Antibody variants against common bean leghemoglobin

Target, leghemoglobin from Phaseolus vulgaris: GAFTEKQEALVNSSWEAFKGNIPQYSVVFYTSILEKAPAAKNLFSFLANGVDPTNPKLTAHAESLFGLVRDSAAQLRANGAVVADAALGSIHSQKALNDSQFLVVKEALLKTLKEAVGDKWTDELSTALELAYDEFAAGIKKAYA

Starting antibody Fv: VH: QVQLQESGPGLVKPSETLSLTCTVSGFSIKYYLLHWVRQAPGKGLEWLGVIFNGGKTEYNTPFTSRLTISVDTSKNQFSLKLSSVTAADTAVYYCARLGVVVVAHWGQGTLVTVSS VL: EIVLTQSPDFQSVTPKEKVTITCRASQSVDIALHWYQQKPDQSPKLLIKHISELVSGIPSRFSGSGSGTDFTLTINSLEAEDAATYYCQQDKNLSLTFGQGTKLEIK

The site was a largely helical surface around Lys57, Ala60, His61 and Glu63, with a neighboring loop bearing His92. Target residues carry no prefix here, while antibody residues are marked H: or L: for the heavy or light chain and numbered sequentially along each. At the start, salt bridges joined H:Lys30 to Asp71, H:Lys56 to Glu63 and L:Asp91 to Lys57. All structures and effects below came from a structural model, so they are plausible predictions that no experiment has checked.

The first design carried H:V100F in CDR-H3, where the valine had rested against Lys57 and His61. The mutation was predicted to boost binding greatly, and this design became the current lead. The antibody shifted on the target, with H:Phe100 lying against His61. It gained no new partners, but the broad aromatic ring probably buried more surface than valine could.

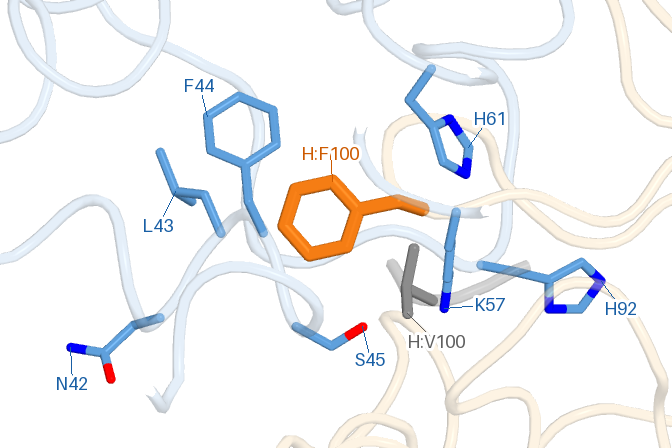
H:V100F is shown near Phe44, Lys57 and His61, with the old side chain gray, the new one orange and target residues blue. In every panel, a dashed line is a polar contact in that particular model; the text goes by what most predictions agree on, which may be fewer bonds.

Next door, H:V101E replaced a valine that had no lasting contact in the current lead. The predicted effect was positive, and the mutation was kept. H:Glu101 only grazed Ser90 and Ser93, while H:Val102 came to rest on Gln94. These polar surroundings may have suited glutamate better than a branched hydrocarbon, though such light contacts explained little.

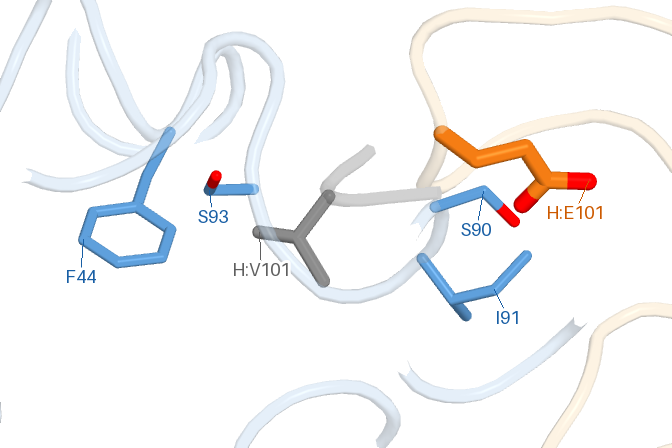
H:V101E is shown with Phe44, Ser90, Ile91 and Ser93.

H:N53F + L:L94V altered both chains. H:Asn53, in CDR-H2, had hydrogen-bonded to Glu63 and the backbone of Ala60, and L:Leu94, in CDR-L3, had leaned on Pro56 and Lys57. This design was a far poorer predicted binder and was dropped. L:Val94 kept both partners, whereas H:Phe53 met Trp15 and Glu63 without the hydrogen bonds. The antibody moved, and the bridge from H:Lys56 to Glu63 broke. A bulky ring disrupting this polar network was the likelier cause, although neither mutation was tried alone.

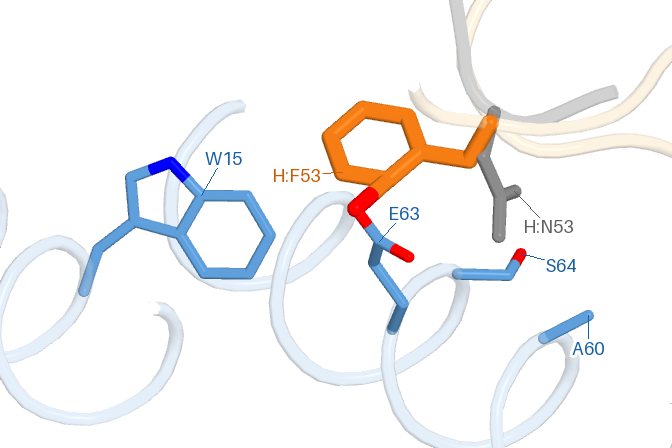
H:N53F appears among Trp15, Ala60, Glu63 and Ser64.

In CDR-H1, H:Y32S + H:L33F replaced a tyrosine that lay against His92 and a leucine with no stable partner. The pair was computed to be favorable and was carried into the current lead. H:Ser32 made no lasting contact, but H:Phe33 reached Ala60, His61 and Ser64. As the antibody resettled, H:Tyr31 met Trp15, H:Val2 met Ala87 and H:Arg97 formed a salt bridge with Asp85. H:Phe100 left Lys57, Ala60 and His61 and now lay among the hydrophobic Leu43, Phe44 and Leu97. The new ring plausibly covered a helix face that leucine had missed, while the small serine may have allowed the movement, so the credit belonged to the pair.

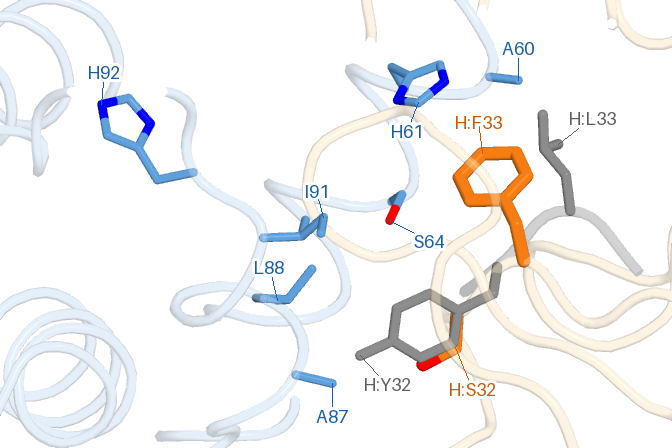
H:Y32S + H:L33F is shown with Ala60, His61, Ser64 and His92.

H:L98E put a charge into CDR-H3, at a leucine that just brushed His61. Predicted binding was essentially unchanged, and the current lead stood. H:Glu98 lightly touched His61 and Leu88. H:Phe100 added contacts with Leu88 and Ile140, while H:His105 lost its hydrogen bond to Ser90. Neither side chain at this position seemed engaged enough to matter much.

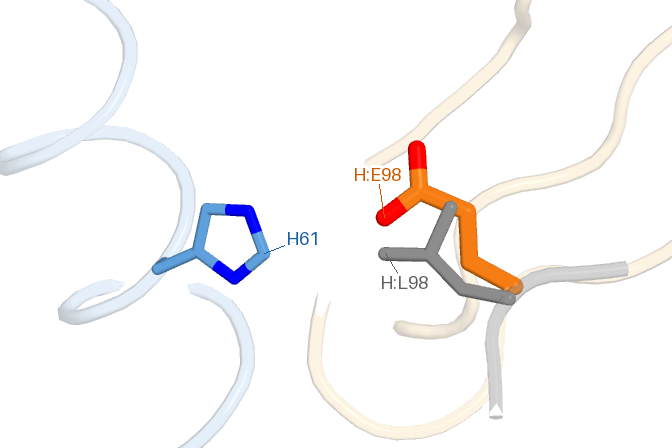
H:L98E is drawn beside His61.

H:S28R + H:K56T changed a CDR-H1 serine that skimmed Asp71 and Gln75, along with the CDR-H2 lysine paired with Glu63. The predicted effect was strongly negative, and both were set aside. H:Arg28 bridged to Asp85 and H:Lys30 to Asp71, but H:Thr56 found no partner. In the altered pose, H:Tyr31 lost Trp15 and its backbone hydrogen bond to Ser64, and H:Val2 left Ala87. The new salt bridges apparently could not repay these losses, which either mutation might have set off.

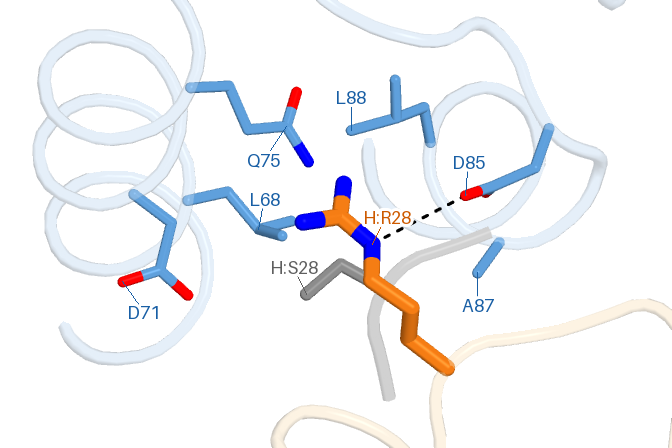
H:S28R is shown near Asp71, Gln75 and Asp85.

H:R97Y + H:E101W exchanged two charged CDR-H3 residues for aromatics. H:Arg97 had paired with Asp85 and touched Ala87. H:Glu101, in the current lead, lay against Phe44, Phe46 and His61, hydrogen-bonded to Ser45 and formed a salt bridge with Lys57. The exchange was computed to be roughly neutral and was not adopted. H:Tyr97 kept Ala87, and in a shifted pose H:Trp101 settled on Leu43, Phe44, Ile91 and Leu97, while H:Phe100 moved from Leu97 to His61. Burying the large indole probably offset the lost polar interactions.

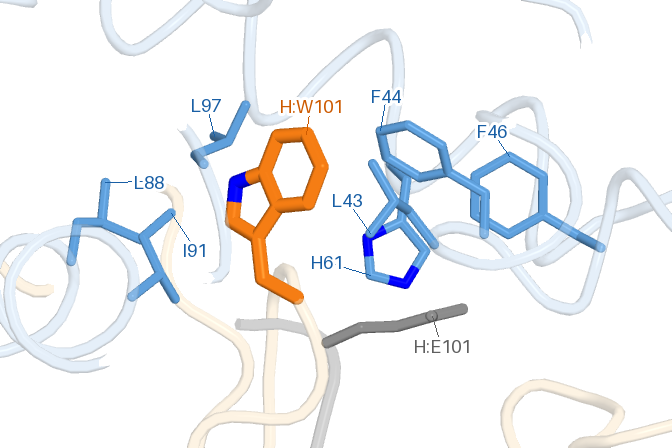
H:E101W appears with Leu43, Phe44, Ile91 and Leu97.

In CDR-L3, L:D91G replaced an aspartate that held Lys57 through a salt bridge and a backbone hydrogen bond. The mutation was predicted to diminish binding severely and was discarded. The variant could not be placed reliably on the target, so its contacts were unknown. Glycine removed the negative charge facing Lys57 and may also have loosened the loop.

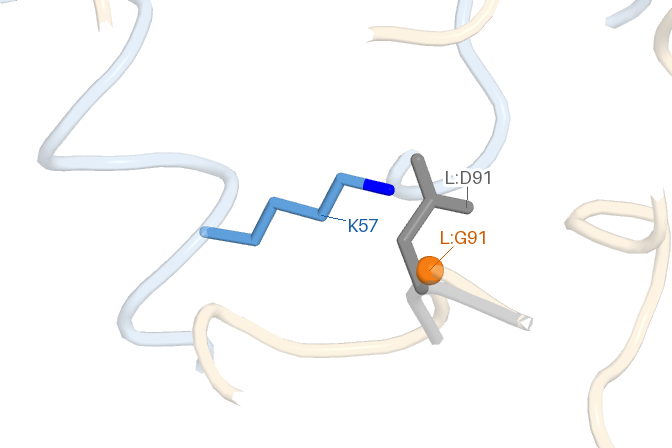
L:D91G is shown near Lys57, with the variant overlaid on the pose of the current lead.

H:F33Q substituted a polar amide for the ring covering Ala60, His61 and Ser64. The result was a much poorer predicted binder, so phenylalanine stayed. H:Gln33 held no stable contact, and the antibody shifted. Although H:Lys30 gained a bridge to Asp71, H:Phe100 lost Leu97 and H:Glu101 no longer pressed against Lys57 and His61. The ring thus seemed both to cover the helix and to help position CDR-H3.

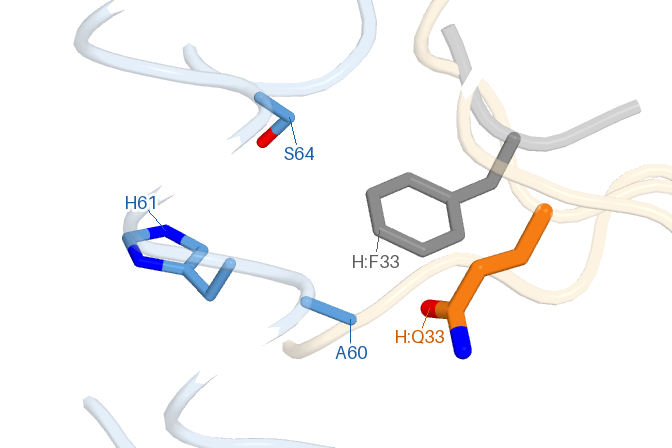
H:F33Q is drawn against Ala60, His61 and Ser64.

L:S56N changed a CDR-L2 serine in glancing contact with His92 and Ser93. Its predicted effect was negligible, and the current lead was retained. L:Asn56 brushed the same residues and Ser90, while H:His105 lost its hydrogen bond to Ser90. At this rim position, one small polar residue probably served as well as another.

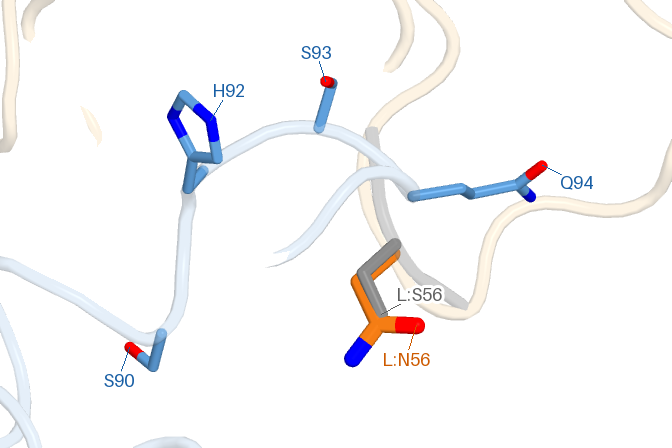
L:S56N is shown with Ser90, His92, Ser93 and Gln94.

H:K30R altered a CDR-H1 lysine that, in the current lead, sat close to the similarly charged Arg70. The design was about an equal predicted binder and was not taken forward. H:Arg30 formed a salt bridge with Asp71, and H:Phe100 picked up Leu88. The bridge may have been worth little because it still left a positive charge in the neighborhood of Arg70.

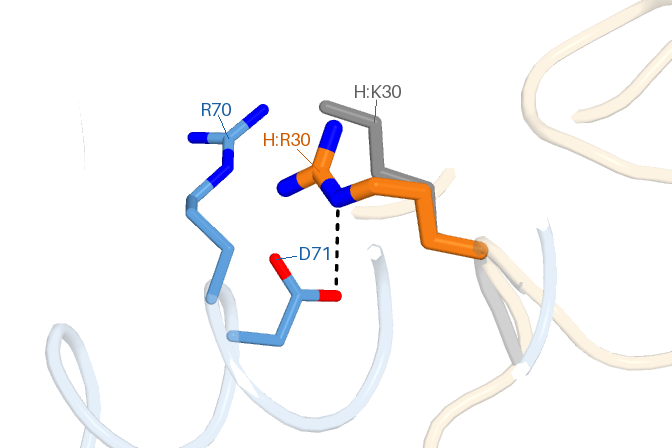
H:K30R appears beside Arg70 and Asp71.

H:E101D shortened the glutamate that engaged Phe44, Ser45, Phe46, Lys57 and His61. Computed binding hardly moved, and glutamate remained. H:Asp101 merely grazed Leu43, so the contacts did not account for the result. The glutamate's network was perhaps worth less than it looked, since polar groups must shed water to form such bonds.

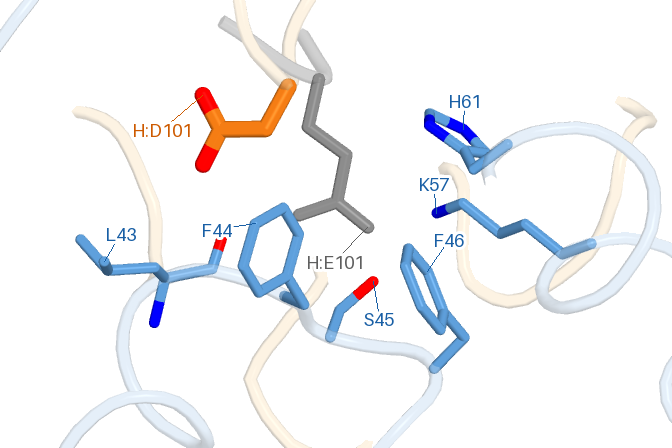
H:E101D is shown with Leu43, Phe44, Ser45, Lys57 and His61.

H:R97L + H:E101I placed aliphatic side chains where arginine had bridged to Asp85 and glutamate to Lys57. This pair was computed to be unfavorable and was left behind. H:Leu97 had no steady partner, and H:Ile101 scarcely reached Ile91. The pose changed, with H:Phe100 trading Leu97 for His61, H:Ala104 leaving Ile91 and H:His105 losing its bond to the Ala87 backbone. The aromatic pair had suffered the same losses, which suggested that these smaller residues offered too little packing in return.

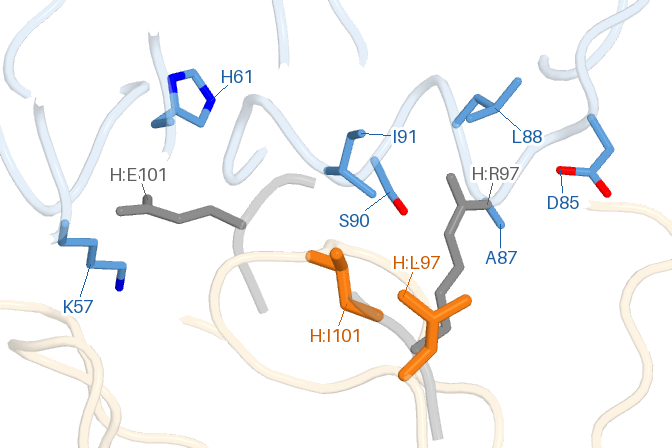
H:R97L + H:E101I is drawn with Lys57, Asp85, Ala87 and Ile91.

H:F27Y + H:E101P added a hydroxyl to a CDR-H1 ring resting on Asp85 and replaced the glutamate bonded to Ser45 and Lys57. Together they were predicted to diminish binding sharply, and neither was kept. H:Tyr27 stayed on Asp85, while H:Pro101 lay against Ser90. The antibody shifted, and other CDR-H3 residues again lost their holds on Leu97, Ile91 and the Ala87 backbone. Proline's constrained backbone may have distorted the loop, though a cost from the tyrosine could not be excluded.

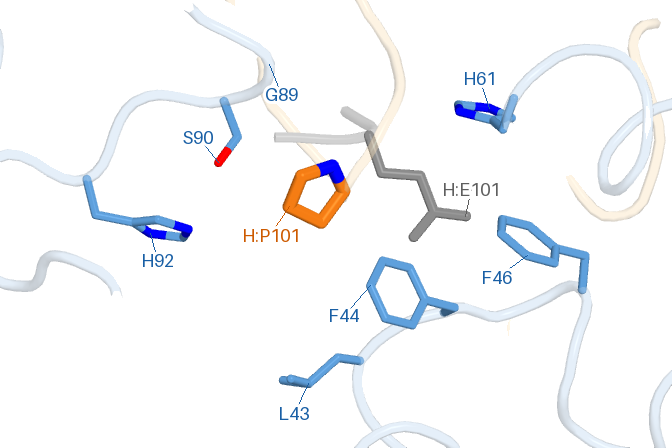
H:E101P appears near Phe44, Phe46, His61 and Ser90.

H:F33Y added a hydroxyl to the ring facing Ala60, His61 and Ser64. The predicted effect was negative, though milder than with glutamine, and the current lead held. H:Tyr33 still touched Ala60 and hydrogen-bonded to the backbones of Ala60 and His61. However, H:Phe100 moved from Leu97 to His61, and H:Glu101 lost its packing against Lys57 and His61. Accommodating the hydroxyl probably disturbed the neighboring fit by more than the new bonds repaid.

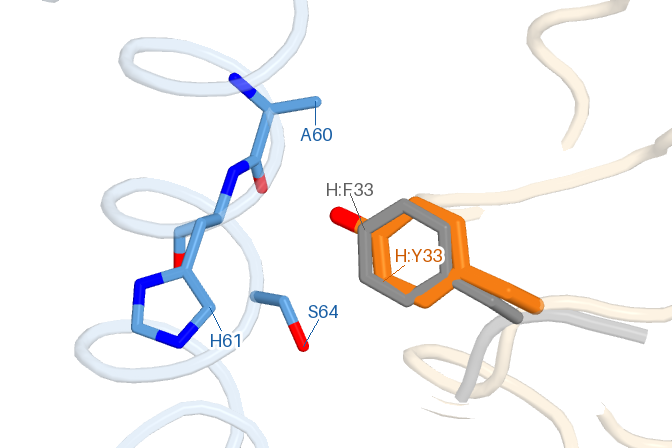
H:F33Y is shown against Ala60, His61 and Ser64.

The best design overall carried H:Y32S + H:L33F + H:V100F + H:V101E. It was a far better predicted binder than the start, and its interface was modelled with confidence.

Its sequence: VH: QVQLQESGPGLVKPSETLSLTCTVSGFSIKYSFLHWVRQAPGKGLEWLGVIFNGGKTEYNTPFTSRLTISVDTSKNQFSLKLSSVTAADTAVYYCARLGFEVVAHWGQGTLVTVSS VL: EIVLTQSPDFQSVTPKEKVTITCRASQSVDIALHWYQQKPDQSPKLLIKHISELVSGIPSRFSGSGSGTDFTLTINSLEAEDAATYYCQQDKNLSLTFGQGTKLEIK

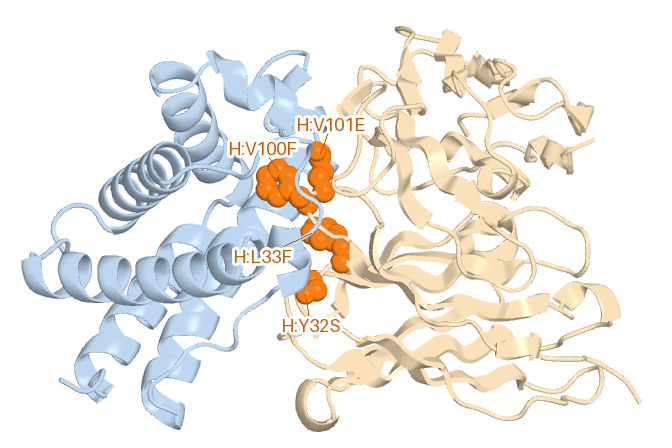
The whole final complex is shown with the target pale blue, the antibody pale orange and the side chains that differ from the start as orange spheres.

Against this target, the predictions favored nonpolar aromatic rings at two positions: H:Phe33 on the helix face of Ala60, His61 and Ser64, introduced together with the small H:Ser32, and H:Phe100 on the patch of Leu43, Phe44 and Leu97. They also favored an acid, L:Asp91, facing Lys57. Evidence from paired mutations supported keeping the hydrogen-bonding H:Asn53 and the positive H:Lys56 beside Glu63. H:Glu101 was preferred to valine, with aspartate comparable, as was tryptophan when accompanied by H:Tyr97.

The predictions argued against polar replacements for H:Phe33 and glycine for L:Asp91 and, less certainly, against proline in place of H:Glu101 or aliphatic residues replacing both it and H:Arg97. Changes at the lightly engaged H:Leu98 and L:Ser56 offered no predicted gain, and an added salt bridge or hydrogen bond was not enough by itself to make a better predicted binder.